The target is a 4'-phosphopantetheinyl transferase family protein from Streptomyces.

Target sequence, possibly a single domain: PRPPPHGRPALRTPGVGTPGVHFSLSHSGGLVLVALAGAPVGVDVEGLATAQAVLSARSALHVAERDELTLLPAHERPAAFTRAWVRKEAYLKGLGTGLVRDPALDYVGTGPLPVAPAPDWTLRDVLVPAGYAAAVALRSA

Starting antibody Fv, numbered sequentially along each chain: VH: QVQLVQSGAEVKKPGSSVKVSCKASGYTVSSHAMHWVRQAPGQGLEWIGYIFTYEGETEYNQKFKDKATITADESTNTAYMELSSLRSEDTAVYYCARKEHDRDYWGQGTLVTVSS VL: DIQMTQSPSTLSASVGDRVTITCSASSSVPRLHWYQQKPGKAPKLLIYTIIFLASGVPARFSGSGSGTEFTLTISSLQPDDFATYYCHQAKNGVVTFGQGTKVEVK

Every structure and every shift in binding described here is a prediction, not a measurement.

What happens if we begin with VL His88→Arg, in CDR-L3? The design comes out far behind the starting antibody in the prediction. The histidine only grazes target Leu99, yet with arginine the model cannot place the antibody reliably. So small a contact hardly explains this; perhaps the long, charged side chain disturbs the base of the loop.

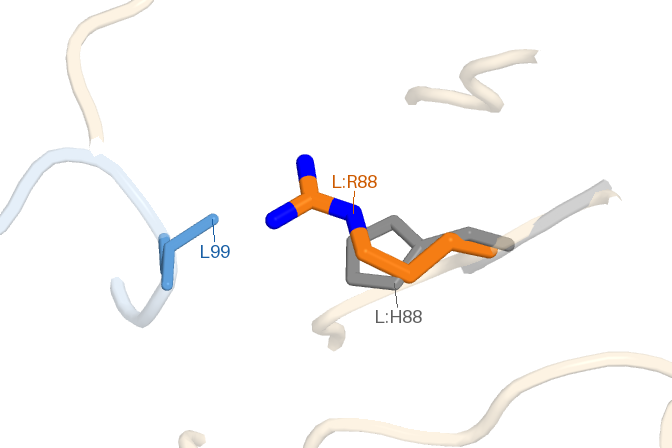
VL His88→Arg near target Leu99, with the old side chain gray, the new one orange and the target blue. Each close-up shows one of several predicted models, with close polar atoms joined by dashes; the text counts only contacts that most of the models share.

How about VL Thr49→Val, in CDR-L2? Predicted affinity holds about level, and the start remains the running best. Valine puts a methyl where threonine has a hydroxyl, and both rest against target Trp85, which suggests the hydroxyl is dispensable.

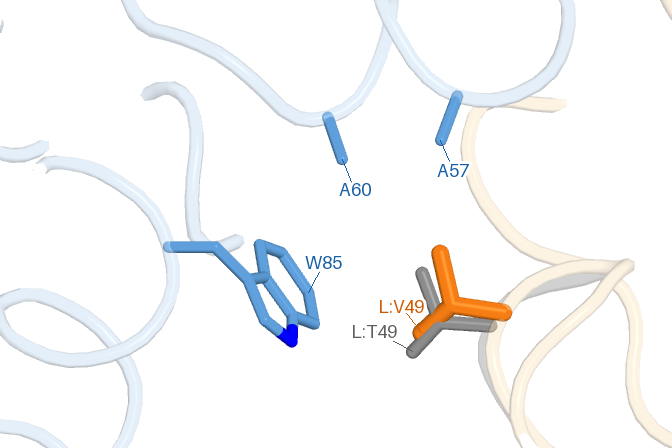
VL Thr49→Val beside target Ala57, Ala60 and Trp85.

What does VH Asp102→Trp do in CDR-H3? Predicted affinity falls steeply. The aspartate forms a salt bridge with target Lys93, despite lying near the like-charged target Asp44. Tryptophan removes the charge and adds a large ring, and no trustworthy complex emerges. Either the lost pairing or the bulk could be responsible.

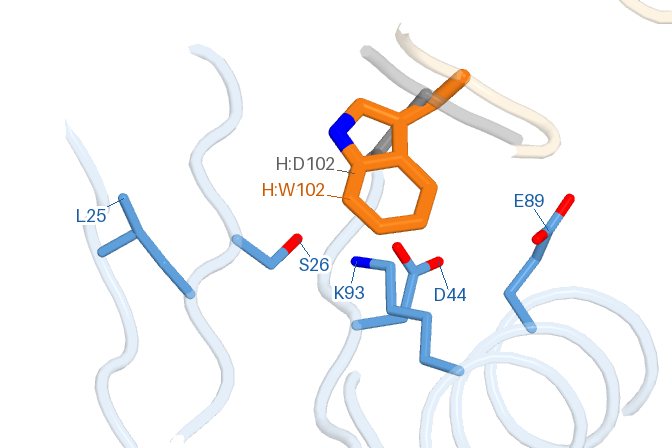
VH Asp102→Trp among target Asp44, Glu89 and Lys93.

Suppose three CDR-H1 residues change together, VH Tyr27→Lys/Ser31→Ala/Ala33→Ile? This design is much less likely to bind, by the model, which finds no convincing placement for it. Beforehand, VH Tyr27 and Ser31 merely brush target Phe23 and Gly96 respectively, while VH Ala33 hydrogen-bonds to that glycine, backbone to backbone. A branched isoleucine might obstruct so close an approach, but no single change can be blamed.

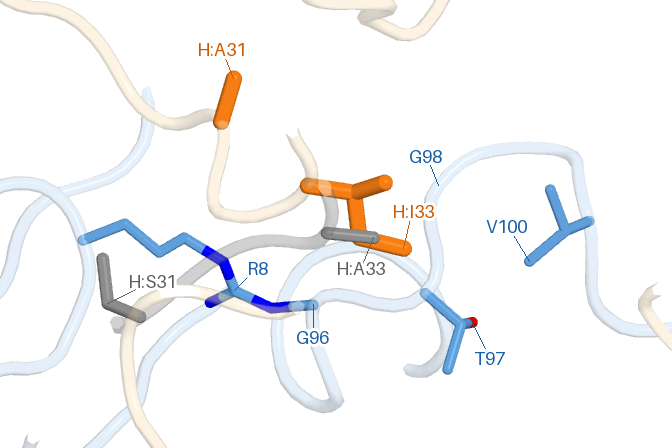
VH Ser31→Ala/Ala33→Ile near target Gly96, Thr97 and Gly98.

And VH Ser31→Asp alone, in the same loop? Predicted affinity rises, and this becomes the running best. Where serine skims target Gly96, aspartate lies against target Arg12 and forms a salt bridge with it. Turning a nearly idle position into a charge pair plausibly accounts for the gain.

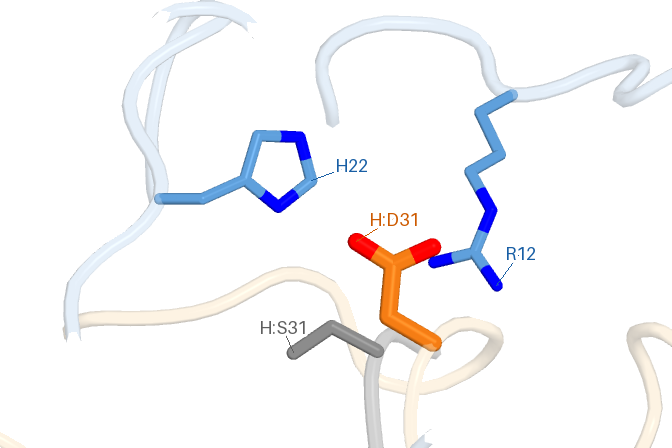
VH Ser31→Asp with target Arg12 and His22.

With that aspartate kept, what comes of VH Tyr54→Trp together with VL Pro30→Asn/Ala90→Ser? The design comes out ahead in the prediction, and all three changes carry forward. In CDR-H2, tryptophan stays against target Arg12 but gives up tyrosine's hydrogen bonds to target Arg139 and the Arg8 backbone. In CDR-L1, proline simply touches target Ala60 and Asp102, whereas asparagine's amide hydrogen-bonds to that aspartate and the target Ser59 backbone. In CDR-L3, serine keeps alanine's contact with target Leu99 and adds a bond to its backbone. The new polar contacts may outweigh those lost, though this round cannot apportion the credit.

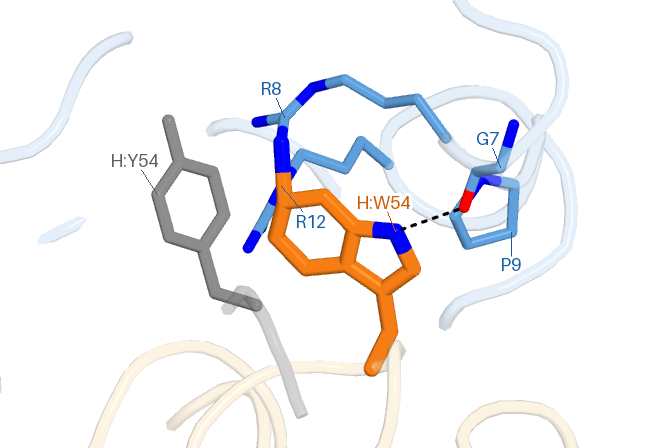
VH Tyr54→Trp near target Arg8 and Arg12, with the old binder laid onto the new pose.

What is the effect of VL Ile51→Val, in CDR-L2? The antibody is more likely to bind, by the model, so valine joins the running best. Both side chains sit against Ala53 in a target helix. One carbon fewer may fit more comfortably, but the contacts themselves offer no explanation.

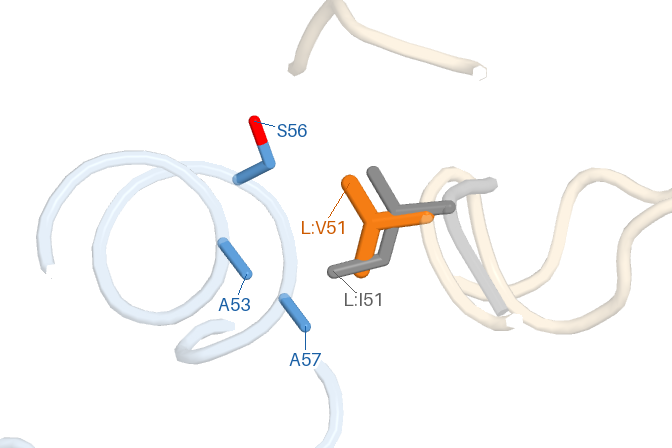
VL Ile51→Val beside target Ala53, Ser56 and Ala57.

Back in CDR-H3, how does VH His101→Arg fare? It comes out behind in the prediction. Histidine nestles among target Glu89, Leu92, Gly98 and Pro103, hydrogen-bonding to the glycine's backbone. Arginine keeps that bond and gains a salt bridge to target Glu89, but trades the proline contact for one with the positively charged target Lys93. Contacts with target Arg12, Thr18 and Leu25 also vanish elsewhere. The compact ring seems to suit this site better, even without the salt bridge.

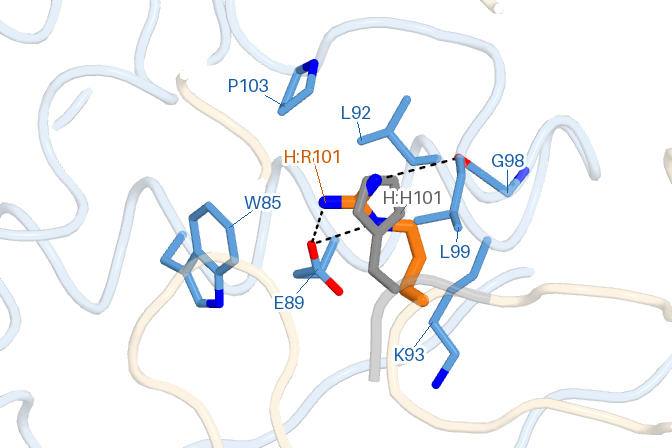
VH His101→Arg among target Glu89, Leu92, Lys93 and Gly98.

What if CDR-H2 changes again, with VH Trp54→Lys? The prediction is about even, and tryptophan stays. Its ring lies against target Arg12, while lysine makes only glancing contact with target Pro40 and Leu95. Apparently a large aromatic is not essential here.

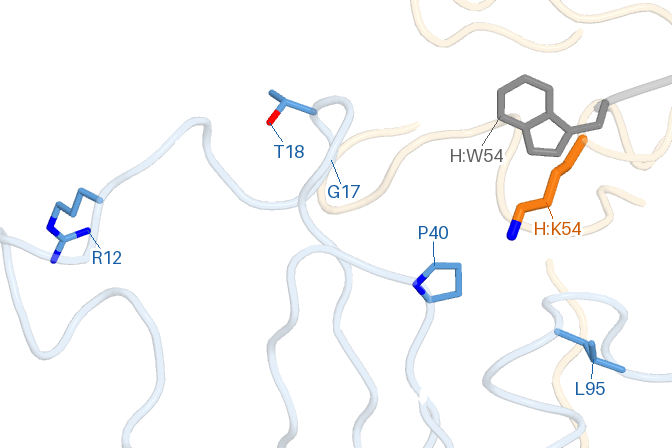
VH Trp54→Lys with target Arg12, Pro40 and Leu95.

Where does VL Arg31→Tyr, in CDR-L1, leave us? Predicted affinity falls sharply. Arginine hydrogen-bonds to the target backbone at both Leu99 and Arg101. Tyrosine keeps only the first bond and leans on target Asp102 and Pro103, while neighbouring VL Asn30 rearranges against target Ser59. Arginine's several hydrogen-bond donors probably hold this target loop in a way one hydroxyl cannot.

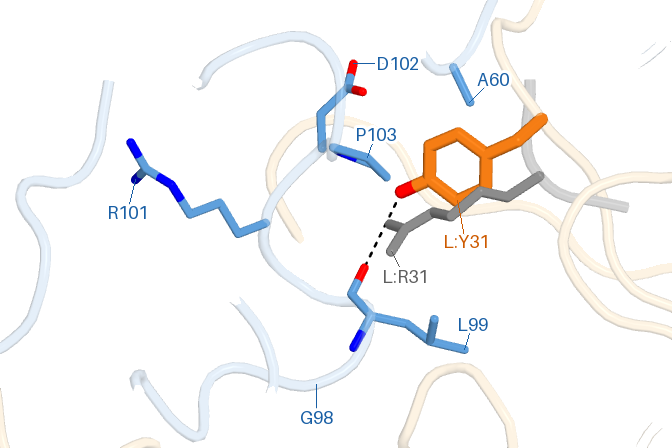
VL Arg31→Tyr beside target Leu99, Arg101, Asp102 and Pro103.

What about a framework change, VL Tyr48→Val? By the model, the design is less likely to bind. Tyrosine hydrogen-bonds to Glu46 on a target strand, whereas valine, short and nonpolar, makes no lasting contact with the target. Losing that bond is the likely cost, a reminder that framework residues can belong to an interface.

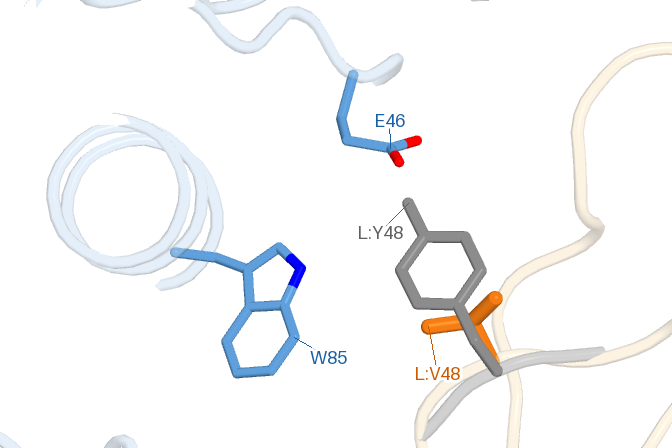
VL Tyr48→Val near target Glu46 and Trp85.

How do VH Glu100→Asp/His101→Arg and VL Arg31→Tyr behave in combination? They come out behind the running best in the prediction. Either acid at VH position 100, in CDR-H3, scarcely meets the target. The new arginine again pairs with target Glu89, but the tyrosine makes neither backbone bond to target Leu99 or Arg101. The drop is smaller than with the tyrosine alone, for reasons the contacts leave unclear.

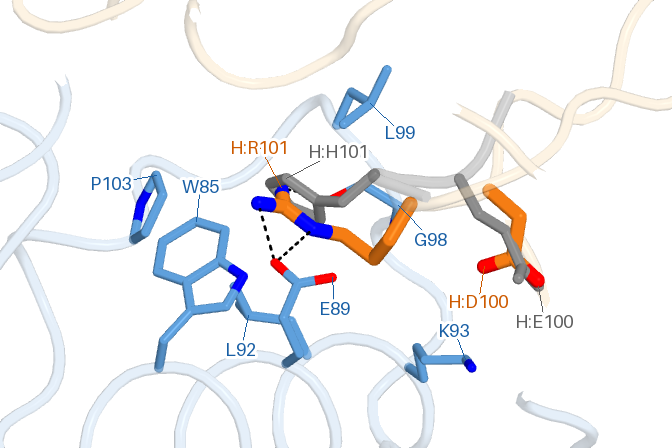
VH Glu100→Asp/His101→Arg among target Glu89, Lys93, Gly98 and Leu99.

What would you expect from VH Lys99→Leu, also in CDR-H3? Predicted affinity is essentially unchanged, so lysine remains. Both residues lie against target Leu99 and share a main-chain hydrogen bond with it. Neither interaction needs a charge, which may be why leucine serves about as well.

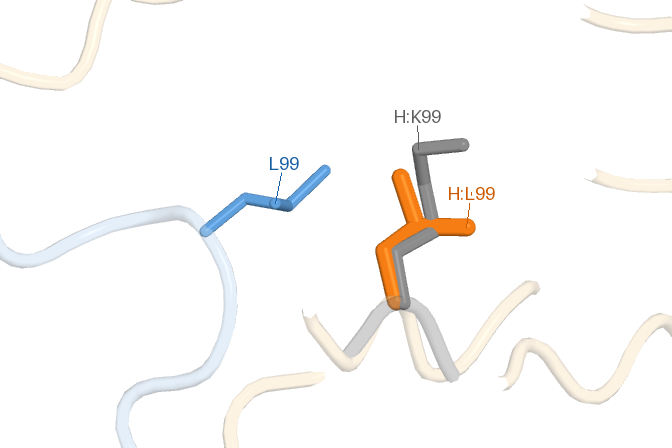
VH Lys99→Leu against target Leu99.

And if VH Glu100→Asp accompanies VL Arg31→Tyr/Val94→Ile? Predicted affinity falls. The shortened acid still only skirts target Gly98 and Leu99, and VL position 94, in CDR-L3, has no stable target contact with either side chain. The tyrosine again lacks the bond to target Arg101, and its showing alone makes it the leading suspect.

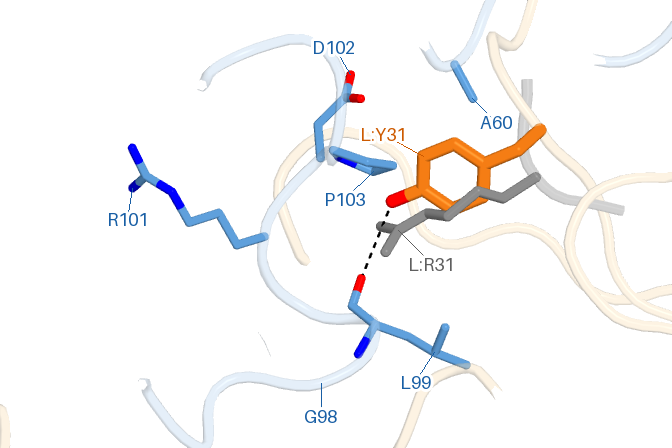
VL Arg31→Tyr with target Leu99, Arg101 and Pro103.

What follows from VH Trp54→Lys/His101→Arg with VL Arg31→Tyr? The model rates this design less likely to bind. The lysine gives up tryptophan's contact with target Arg12 and sits near the like-charged target Arg139, while the tyrosine loses both backbone bonds. The salt bridge from VH Arg101 to target Glu89 appears again, but seemingly cannot compensate.

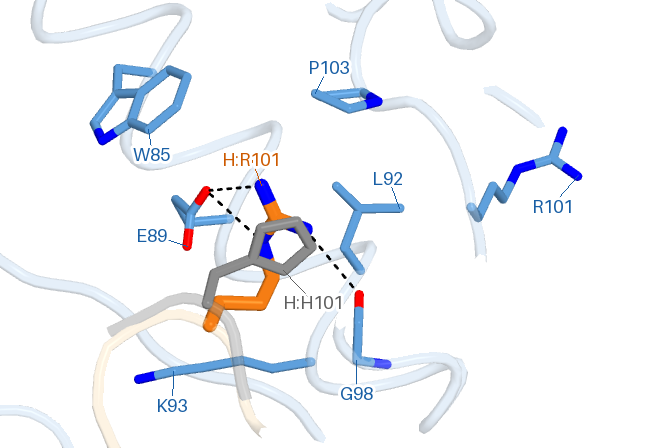
VH His101→Arg near target Glu89, Leu92 and Gly98.

How does the antibody respond to VH Asp31→Ala/Asp102→His with VL Thr49→Leu? It comes out behind in the prediction. In the running best, VH Asp31 has shifted from target Arg12 to touch target Gly17 and hydrogen-bond to target Thr18, and alanine loses those contacts. Histidine touches target Lys93 without the aspartate's salt bridge, while leucine preserves the contact with target Trp85. Removing the two acids is a reasonable explanation, though the three effects cannot be separated.

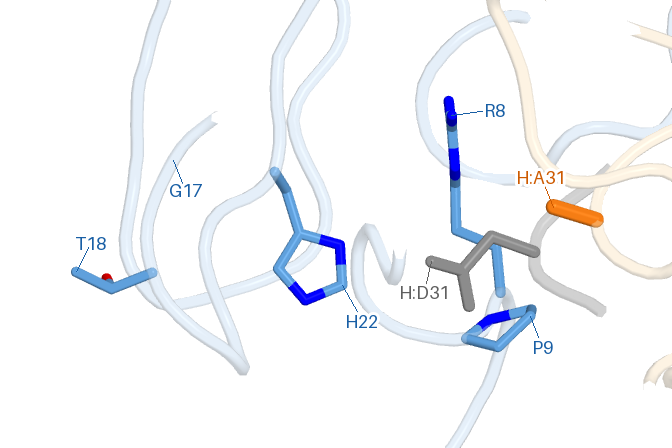
VH Asp31→Ala near target Gly17, Thr18 and His22.

The best design overall comes from round seven and carries VH Ser31→Asp/Tyr54→Trp with VL Pro30→Asn/Ile51→Val/Ala90→Ser. It comes out far ahead of the start in the prediction, and its interface is modelled with moderate confidence.

Its sequence: VH: QVQLVQSGAEVKKPGSSVKVSCKASGYTVSDHAMHWVRQAPGQGLEWIGYIFTWEGETEYNQKFKDKATITADESTNTAYMELSSLRSEDTAVYYCARKEHDRDYWGQGTLVTVSS VL: DIQMTQSPSTLSASVGDRVTITCSASSSVNRLHWYQQKPGKAPKLLIYTIVFLASGVPARFSGSGSGTEFTLTISSLQPDDFATYYCHQSKNGVVTFGQGTKVEVK

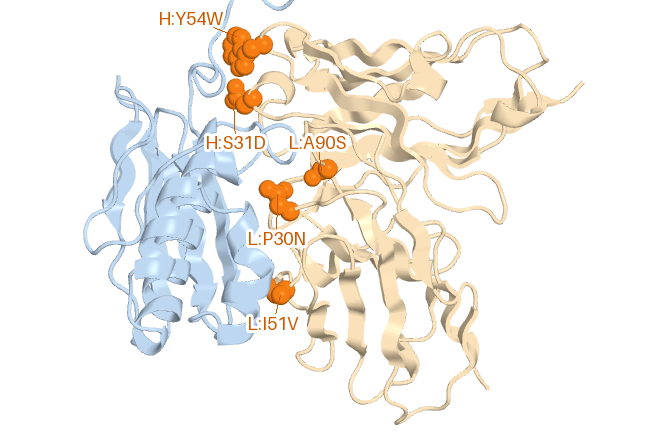
The whole final complex, with the target pale blue, the binder pale orange and side chains that differ from the start as orange spheres.

So what does this target want from a binder? The predictions favor a close hold on its loop from Gly96 to Pro103, largely through hydrogen bonds to its backbone. These come from the main chain of VH Ala33 and Lys99, a compact histidine at VH 101 and an arginine at VL 31. Around that core, they favor aspartate at VH 102 for target Lys93, another at VH 31 near target Arg12 and Thr18, tyrosine at VL 48 to reach target Glu46, and a small valine at VL 51. Polar VL Asn30 and Ser90 are favored as part of a set with VH Trp54.

There is some latitude at VH 54, VH 99 and VL 49. The predictions argue against arginine at VL 88 or VH 101, tryptophan at VH 102, tyrosine at VL 31, valine at VL 48, and the combined VH Tyr27→Lys/Ser31→Ala/Ala33→Ile change.